The target is a peptidase S1 domain-containing protein from Mycobacteriaceae.

Target sequence: MAAALGALLLTAAPAHADTDIKDHPAPALAPGVAIATFNSDSTAADACTAGWLVHTGDGQAGVLTAGHCFHGGGAAFATSSRTVEGIGRFIEHEHSGSRGEDSDIALLGIGNFPSAKQLPTDTRIIGIRPVVAPADPGHLSQGQTLCHFGQASGLQCGPVTRVTGTKVEFAAPADTGDSGGPVYYRDSDGTARPVGIAIRGDNTGTVAELIRPWLTRWNLAVDTTTANAATAVGQQTGR

Starting binder: MKKARFTKEILRSLAPYLDEFTRIYILKQVGNIIYFLQKRGDRRRIIILDERTGKVTAEDADPDFEPEE

Here is the predicted structure of the unmutated complex.
């Protein structure tokens, strides 16, 4: 039985569901889950956050994260409160450019596991917040509230302070380890509309890479949460 | 009950036992000693990490070993 999760689907106030589980990431790969990356000889580890789940135009499953999370090691790993397991290999990574005009985004493929089972995925941020179609970039404006979720800071929200063609800045704190995590605004029903991924921040604000140019460049679509697949089997309305 | 969790320091200590085909589970923590199960294909090993020193040892385990519930 879907535990109490099914029962909490519609009643969960964000007040404690999102923030309570930053120490207990979702059991599947999902936006907001902690990830580990390594340099090419695996002598150093870095910690980042999974961004949006995506698919390429030819059907390859993937997950976005920050480009600076790539340090030469080809594979990345999902970390939960109980397991560390392989996600797949980096397919694309960009961390280049001049200050203010940099690119900082990567595409991690979701693929082979050494275990008997593939790593399951969940489109909801940390298994809780459903995801809908990406935000239209023309709707971002100063003062609008954006949120991000990362392994270090959990859920943090604040008003947009600056928008450019490639970045959005908003006054929500971030910390090391949050890089790559989903940046979104909430629709009136609490669902998330993807905007970007977190790439820099401190105790006063977060900078996000806007994802829409990269969805086009890399021919990606964001995986969204379907109401029928997520809530299933309702008990019945017998009509 | 206090549970071990994967920190950056623990992940760095486990790096020699990780690749894209490996899954590692936390089994238990007793004091500063953390026990893990490594699965890679049909191979299972018990990994023992001293969290304070970062020292790691590994020993082959029964290929049918599964974590306790």
């Amino acid at each position: 039985m879907a535990a109490a999760l099914g029962a909490l689907l519609l009643t969960a106030a964000p007040a404690h569901a999102d923030t309570d589980i930053k120490d207990h990431p979702a059991p599947a790969l999902a936006p907001g889950v902690a990830i580990a990356t390594f340099n090419s000889d695996s002598t150093a580890a870095d910690a980042c956050t999974a961004g949006w789940l995506v698919h390429t135009g030819d059907g390859q499953a993937g997950v976005l994260t920050a480009g600076h999370c790539f340090h030469g090691g080809g594979a990345a790993f999902a970390t939960s409160s109980r397991t560390v397991e392989g996600i797949g290999r980096f397919i694309e990574h960009e961390h280049s450019g001049s200050r203010g005009e940099d690119s900082d985004i990567a595409l991690l493929g979701i693929g082979n596991f050494p275990s008997a089972k593939q790593l399951p995925t969940d489109t909801r941020i940390i298994g809780i917040r459903p995801v809908v179609a990406p935000a239209d970039p023309g709707h971002l404006s100063q003062g609008q509230t954006l949120c991000h979720f990362g392994q270090a800071s959990g859920l943090q929200c604040g008003p947009v302070t600056r928008v450019t063609g490639t970045k959005v800045e908003f006054a929500a704190p971030a910390d090391t380890g949050d890089s790559g995590g989903p940046v979104y605004y909430r629709d009136s029903d609490g669902t998330a509309r993807p905007v970007g991924i977190a790439i820099r921040g401190d105790n006063t604000g977060t900078v996000a890479e806007l994802i829409r140019p990269w969805l086009t460049r890399w021919n990606l679509a964001v995986d969204t949460t379907t109401a029928n697949a997520a809530t299933a089997v309702g008990q019945q309305t017998g009509r | 009950m206090k549970k071990a969790r994967f920190t950056k320091e623990i992940l760095r200590s486990l790096a020699p036992y990780l690749d894209e085909f490996t899954r590692i589970y936390i089994l238990k923590q007793v004091g500063n000693i953390i026990y893990f199960l490594q699965k890679r294909g049909d191979r299972r090993r018990i990994i023992i990490l001293d969290e304070r020193t970062g020292k790691v040892t590994a020993e082959d385990a029964d290929p049918d070993f599964e974590p306790e519930e």

All structures here are computer models, and every effect on binding is a prediction from them, not a measurement.

How would you classify the binder mutant Phe21→Tyr: affinity-enhancing, affinity-reducing or neutral?

Result: Predicted neutral. In a binder loop, Phe21 rests against target Phe113 and Pro114, while Tyr only grazes Pro114. That ring packing seems to contribute little. The starting design remains the incumbent, the best design so far and the basis of the next mutant.

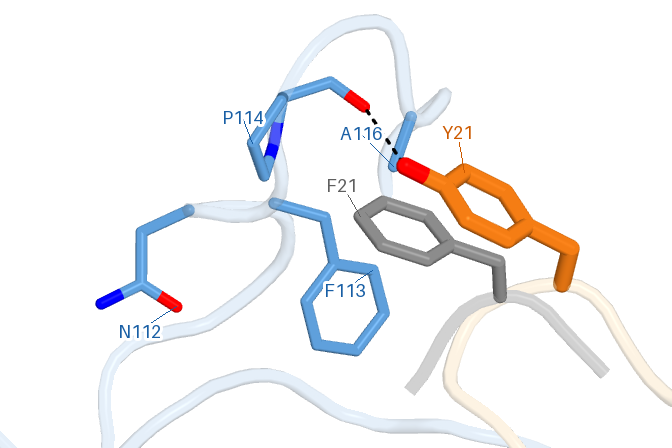
Phe21→Tyr beside target Phe113 and Pro114, with the old side chain gray, the new one orange and target residues blue. In every panel, a dashed line is a polar contact in that particular model; the text goes by what most predictions agree on, which may be fewer bonds.

Could you tell me whether Glu20→Leu improves affinity for the target?

Result: Yes, predicted affinity improves greatly. In the same loop, Glu20 forms a salt bridge with target Arg89. Leu gives that up but lies against target Ala75, Phe77, Gly86, Gly88, Arg89 and Phe113. Covering this largely nonpolar patch is probably worth more than the charge pair. This mutant becomes the incumbent.

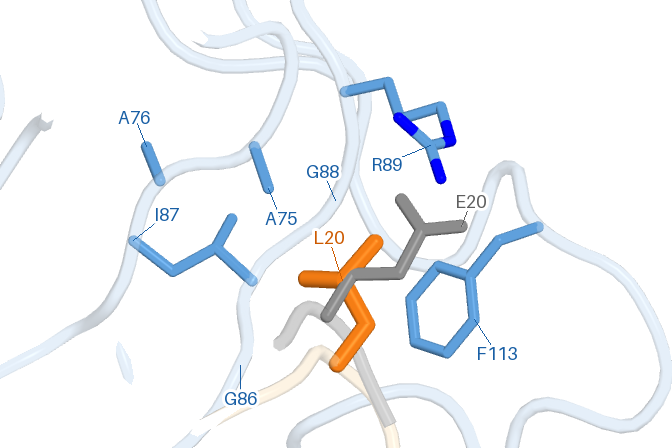
Glu20→Leu among target Ala75, Gly86, Gly88, Arg89 and Phe113.

Can I order Arg23→Tyr + Tyr25→Asn without worrying about losing binding?

Result: No, binding is expected to drop sharply. Both positions lie on the binder's first strand, which pairs with a target strand. Tyr23 touches target Thr83 and Glu85 but cannot keep arginine's salt bridge to Glu85. Asn25 merely brushes target Arg82 and Thr83, where Tyr25 leaned on Thr83. Either replacement could be responsible, and neither is kept.

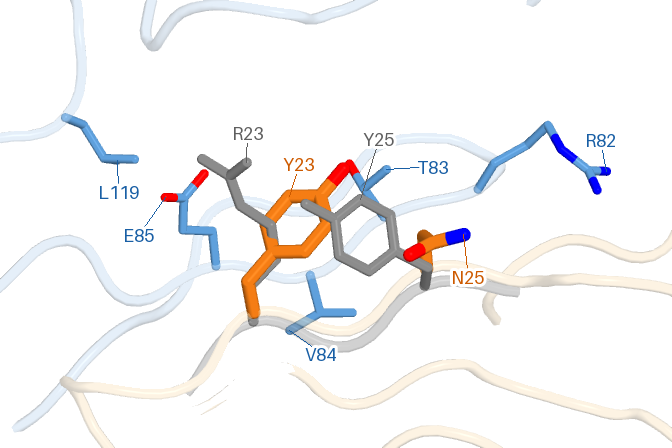
Arg23→Tyr + Tyr25→Asn along target Arg82 to Glu85.

If we introduce Leu11→Met, should we expect the binder to improve?

Result: No, expect a decline. From the binder's first helix, Leu11 meets target Ala36, Thr79 and Val84. Met keeps these and adds target Phe38, but binder Lys8 and Ile24 lose their packing on target Ala47 and Val84, respectively. Branched leucine may fit better than a longer, flexible chain, and it stays.

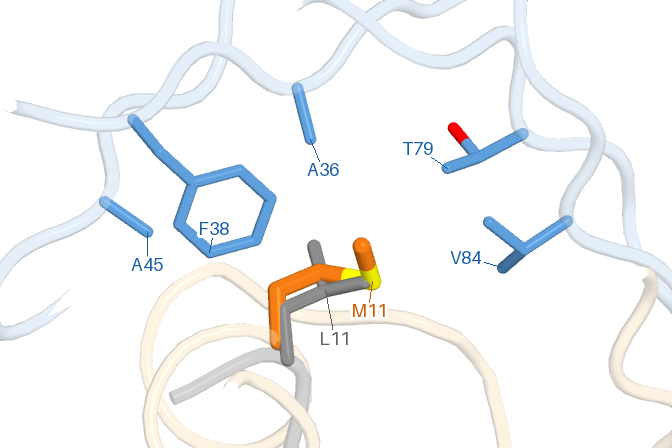
Leu11→Met near target Ala36, Phe38, Thr79 and Val84.

Is binding impaired by Phe6→Met + Phe21→Asn?

Result: Not at all; it is predicted to be enhanced. In the loop before the helix, Met6 keeps phenylalanine's contacts with target Arg82, Thr83 and Val84, loses Thr79, and gains packing and a backbone hydrogen bond at Ser81. Asn21 trades packing on target Phe113 and Ser115 for a hydrogen bond to Ser115. Binder Thr22 also gains a backbone bond to target Gly86. The credit cannot be divided, and both replacements enter the incumbent.

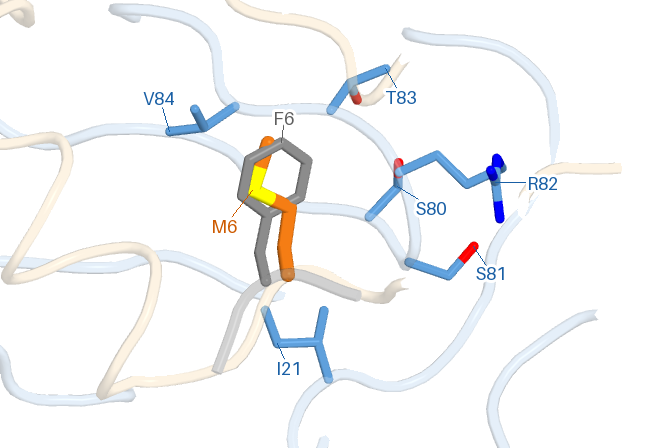
Phe6→Met near target Ser81 to Val84, with the old binder laid onto the new pose.

What would you predict for target engagement after Asn21→Ser?

Result: Probably weaker engagement. Ser loses the hydrogen bond to target Ser115 and only skims Phe113 and Pro114, perhaps because it is too short. The binder shifts, and its Thr22 loses the bond to target Gly86. Asn21 stays.

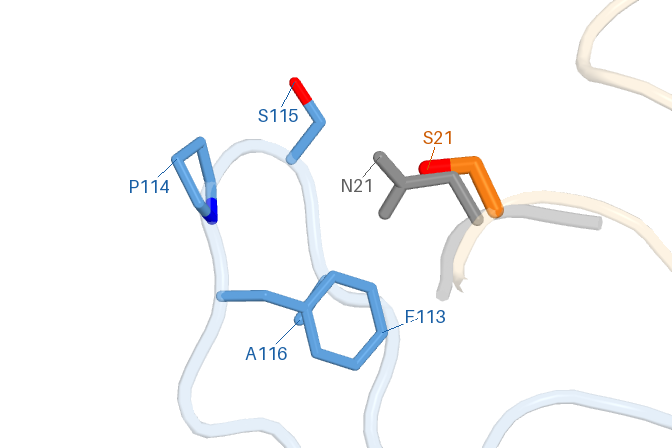
Asn21→Ser beside target Phe113, Pro114 and Ser115.

Is Met6→Ala affinity-enhancing, affinity-reducing or neutral?

Result: Strongly affinity-reducing in the model. Ala makes only glancing contact with target Ser80 and Val84, giving up methionine's packing along Ser81 to Val84 and its backbone bond. The binder moves, and a new salt bridge from its Lys8 to target Asp46 does not compensate. A sizeable side chain seems necessary to anchor this loop, so Met6 stays.

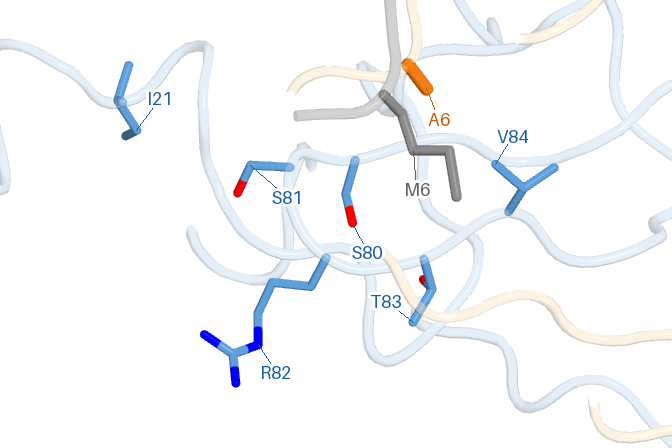
Met6→Ala beside target Ser80 to Val84.

Would you tell me whether Lys3→Ala + Met6→Lys improves affinity?

Result: No, predicted affinity drops steeply. Position 3, near the binder's N-terminus, has no stable target contact with either residue. Lys6 holds none of methionine's contacts, and the binder shifts. The charge at position 6 is the likelier cause, though this pair cannot prove it. Both replacements are dropped.

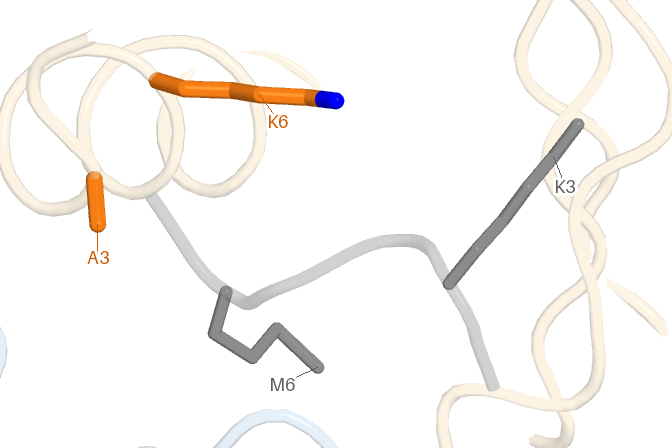
Met6→Lys + Lys3→Ala, with the old binder laid onto the new pose and no target residue close enough to draw.

Can I order Arg5→Lys without fear of losing binding?

Result: Yes, modelled binding holds about steady. In the binder's opening loop, Arg5 forms a salt bridge with target Asp23, whereas Lys just grazes target Ser81. The bridge appears dispensable, but with nothing gained, the incumbent keeps Arg5.

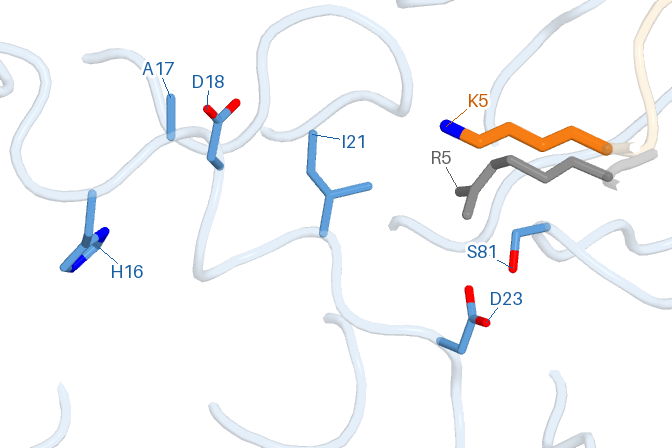
Arg5→Lys near target Asp23 and Ser81.

Should we expect improvement if we introduce Leu20→Asn?

Result: No, expect a large decline. Asn retains the contact with target Phe113 but loses Ala75, Gly86, Gly88 and Arg89. Although close to leucine in size, its polar amide probably suits this patch poorly. Leu20 stays.

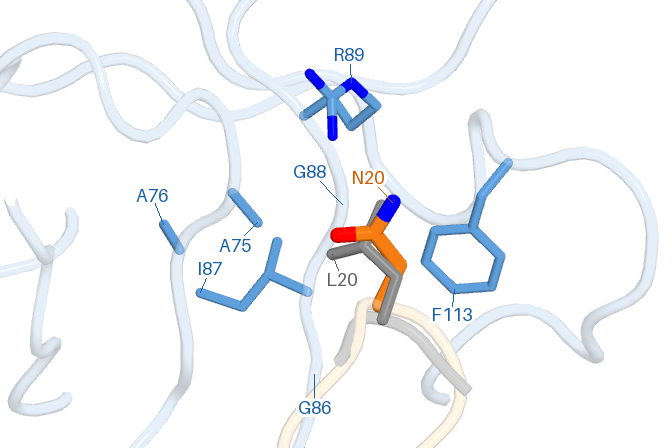
Leu20→Asn among target Ala75, Gly88, Arg89 and Phe113.

Does Leu11→Lys impair binding?

Result: Yes, it is predicted to be severely impaired. Leu11 sits against target Thr79 and Val84, and burying a charge there would plausibly be costly. The mutant's placement on the target is too uncertain for its contacts to be read. It is set aside.

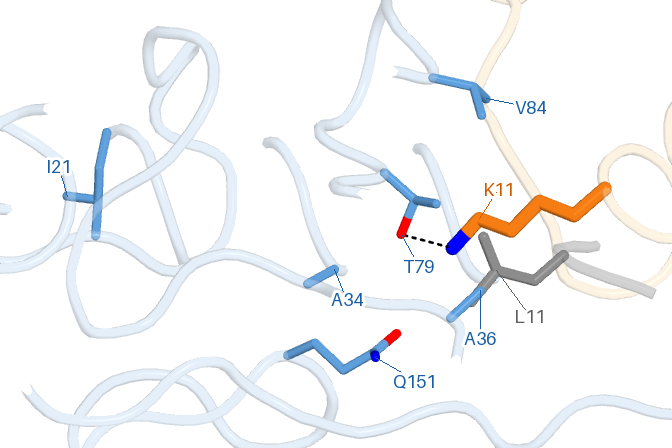
Leu11→Lys near target Ala36, Thr79 and Val84.

What consequence do you predict for target engagement from Val30→Leu?

Result: Probably weaker engagement. At this position on the binder's first strand, neither residue touches the target consistently. The binder shifts and its Ile26 gains a hydrogen bond to target Arg82, so the contacts do not explain the decline. Val30 stays.

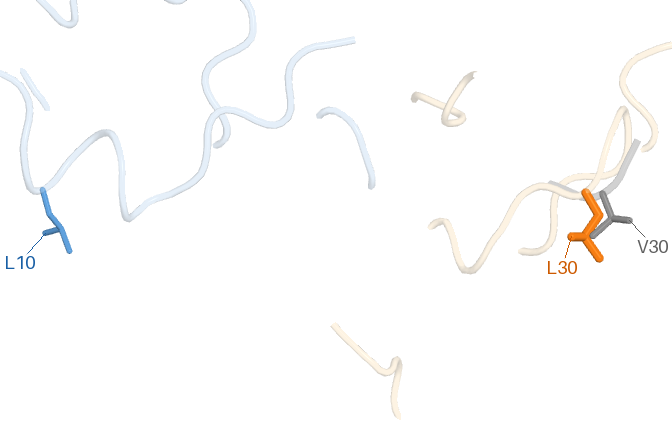
Val30→Leu with target Leu10.

How should Ala15→Ile be classed: affinity-enhancing, affinity-reducing or neutral?

Result: Predicted to be strongly affinity-reducing. Ala15, on the binder's helix, lies against target Phe38. Ile also reaches target Ser42 and Ala44, but the binder is displaced: its Arg12 leaves target Thr43 and its Thr22 loses the bond to target Gly86. The extra bulk probably prevents close seating, so Ala15 stays.

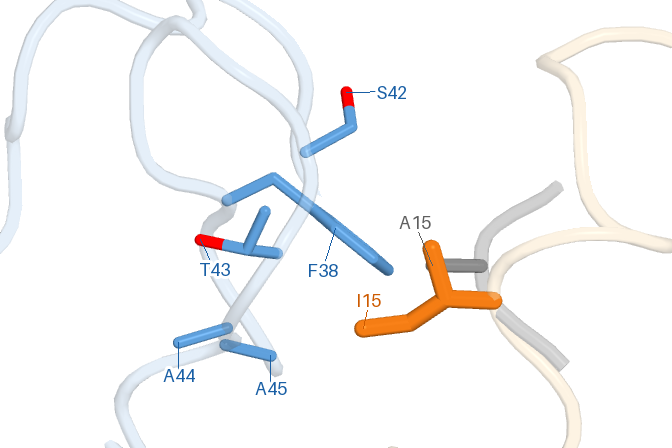
Ala15→Ile beside target Phe38, Ser42 and Ala44.

Could you say whether Lys3→Asn improves affinity?

Result: No, predicted affinity is about steady. Neither residue makes lasting contact with the target. Elsewhere, binder Ile26 gains a hydrogen bond to target Arg82 while binder Arg12 loses target Thr43. This tolerance hints again that position 6 drove the decline with Lys3→Ala + Met6→Lys. The incumbent stands.

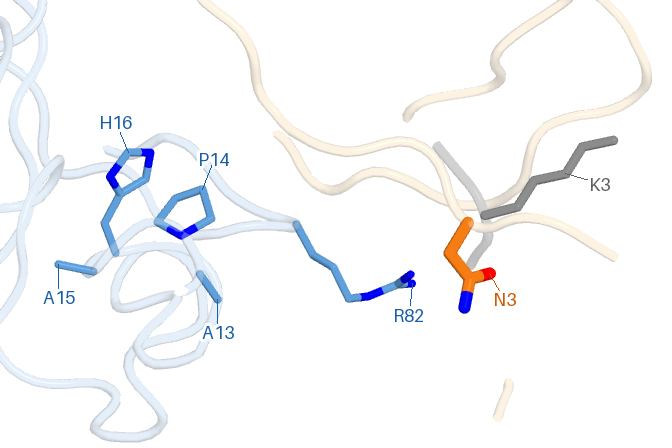
Lys3→Asn with target Ala13 to His16 and Arg82.

Can I order Leu20→Glu and count on keeping binding?

Result: No, binding is expected to drop. This return to the starting residue restores the salt bridge with target Arg89 and touches Ala75, Gly88 and Phe113, but loses Gly86. The bridge and the wider contact may explain why Glu fares less badly than Asn. Nonpolar Leu20 still does better and stays.

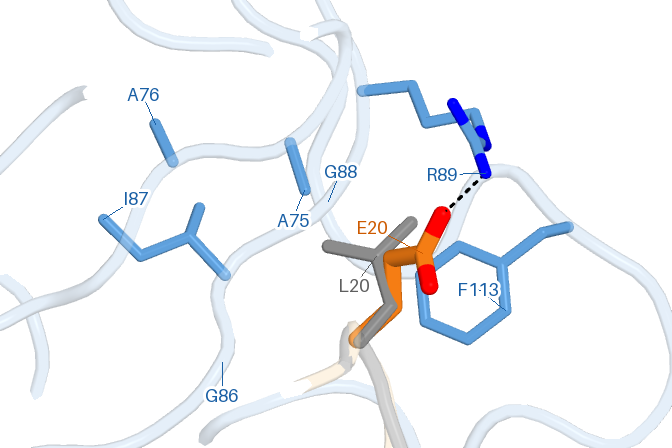
Leu20→Glu among target Ala75, Gly88, Arg89 and Phe113.

If we introduce Ala15→Leu, should the binder improve?

Result: No, expect a steep decline. Leu adds target Ser42 to alanine's contact with Phe38, but binder Thr22 loses its backbone bond to target Gly86, as it does with Ile15. Both results suggest there is room only for a small side chain. Ala15 is retained.

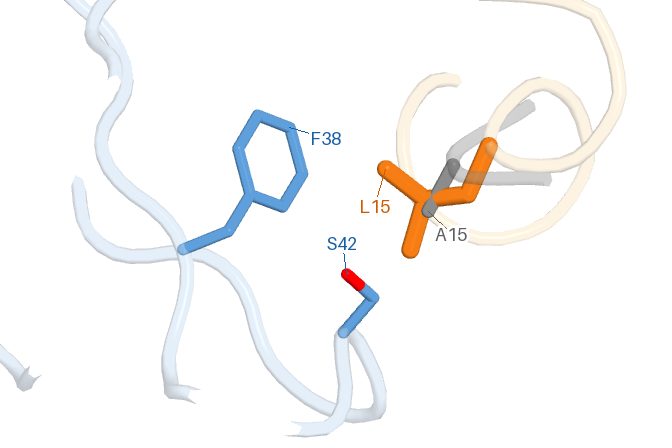
Ala15→Leu beside target Phe38 and Ser42.

Is binding impaired by Leu11→Phe?

Result: Yes, heavily impaired in the model. The ring adds target Ala36 and Phe38 to leucine's contacts with Thr79 and Val84, but the binder shifts and its Arg12 loses target Thr43. Together with Met and Lys, this suggests that the site selects for shape as well as nonpolar character. Leu11 stays.

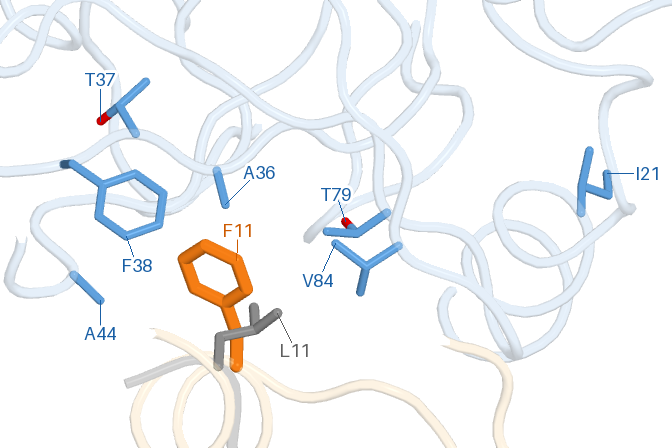
Leu11→Phe among target Ala36, Phe38, Thr79 and Val84.

What do you predict Tyr25→Glu does to target engagement?

Result: Probably stronger engagement. Glu rests on target Thr83, as Tyr does, and forms no salt bridge with the target. The new contacts come from its binder neighbours: Arg23 packs against target Thr83, and Ile26 and Leu27 make backbone hydrogen bonds to target Arg82. Removing the ring may let the strands settle together, although Asn25, tested only alongside Tyr23, gives no such sign. This mutant becomes the incumbent.

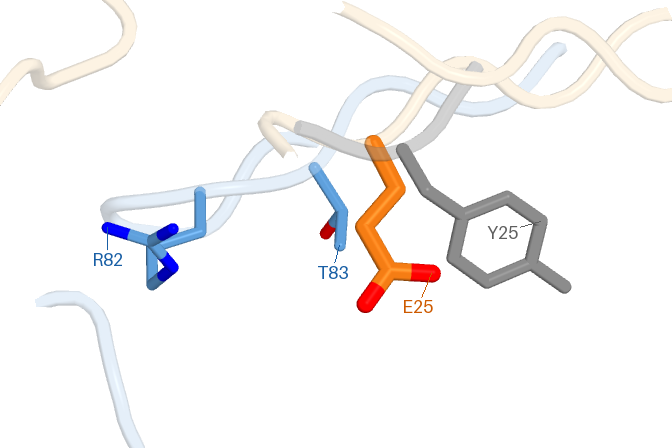
Tyr25→Glu beside target Arg82 and Thr83.

The best design overall carries Phe6→Met + Glu20→Leu + Phe21→Asn + Tyr25→Glu. It is predicted to bind far better than the start, and its interface is modelled with confidence.

Final binder: MKKARMTKEILRSLAPYLDLNTRIEILKQVGNIIYFLQKRGDRRRIIILDERTGKVTAEDADPDFEPEE

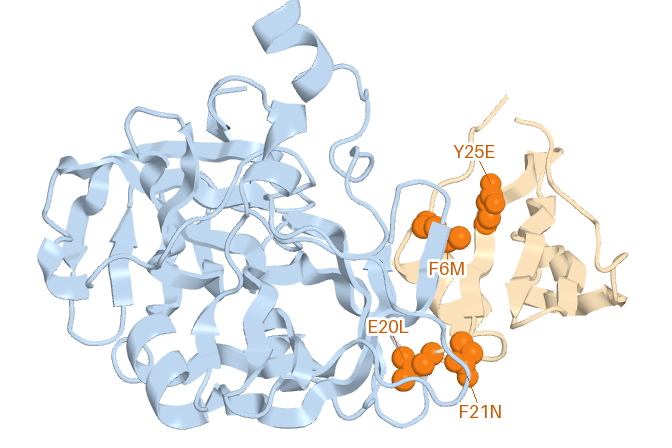
The final complex, with the target pale blue, the binder pale orange and side chains that differ from the start as orange spheres.

The predictions favor a binder that pairs a strand with the target's, using backbone bonds from binder Thr22, Ile24 and Ile26 to target Gly86, Val84 and Arg82. Along that strand, the best design has Arg23 opposite target Glu85 and Glu25 against target Thr83.

Around this pairing, they favor well-fitted nonpolar side chains: Leu20 on the patch by target Ala75 and Phe113, Met6 along target Ser81 to Val84, Leu11 against target Thr79 and Val84, and small Ala15 against target Phe38. Binder Leu18, never varied, also covers target Phe38, Phe77 and Val84. Asn does better than Ser at binder position 21, though its bond to target Ser115 is not evident in the final model. Binder positions 3 and 5 tolerate the single replacements tried.

The models argue against polar residues at binder position 20, extra bulk at 15, Met, Phe or Lys at 11, Ala and probably Lys at 6, and Leu at 30. On this target, a side chain that touches more residues often fares worse when its neighbours lose their hold.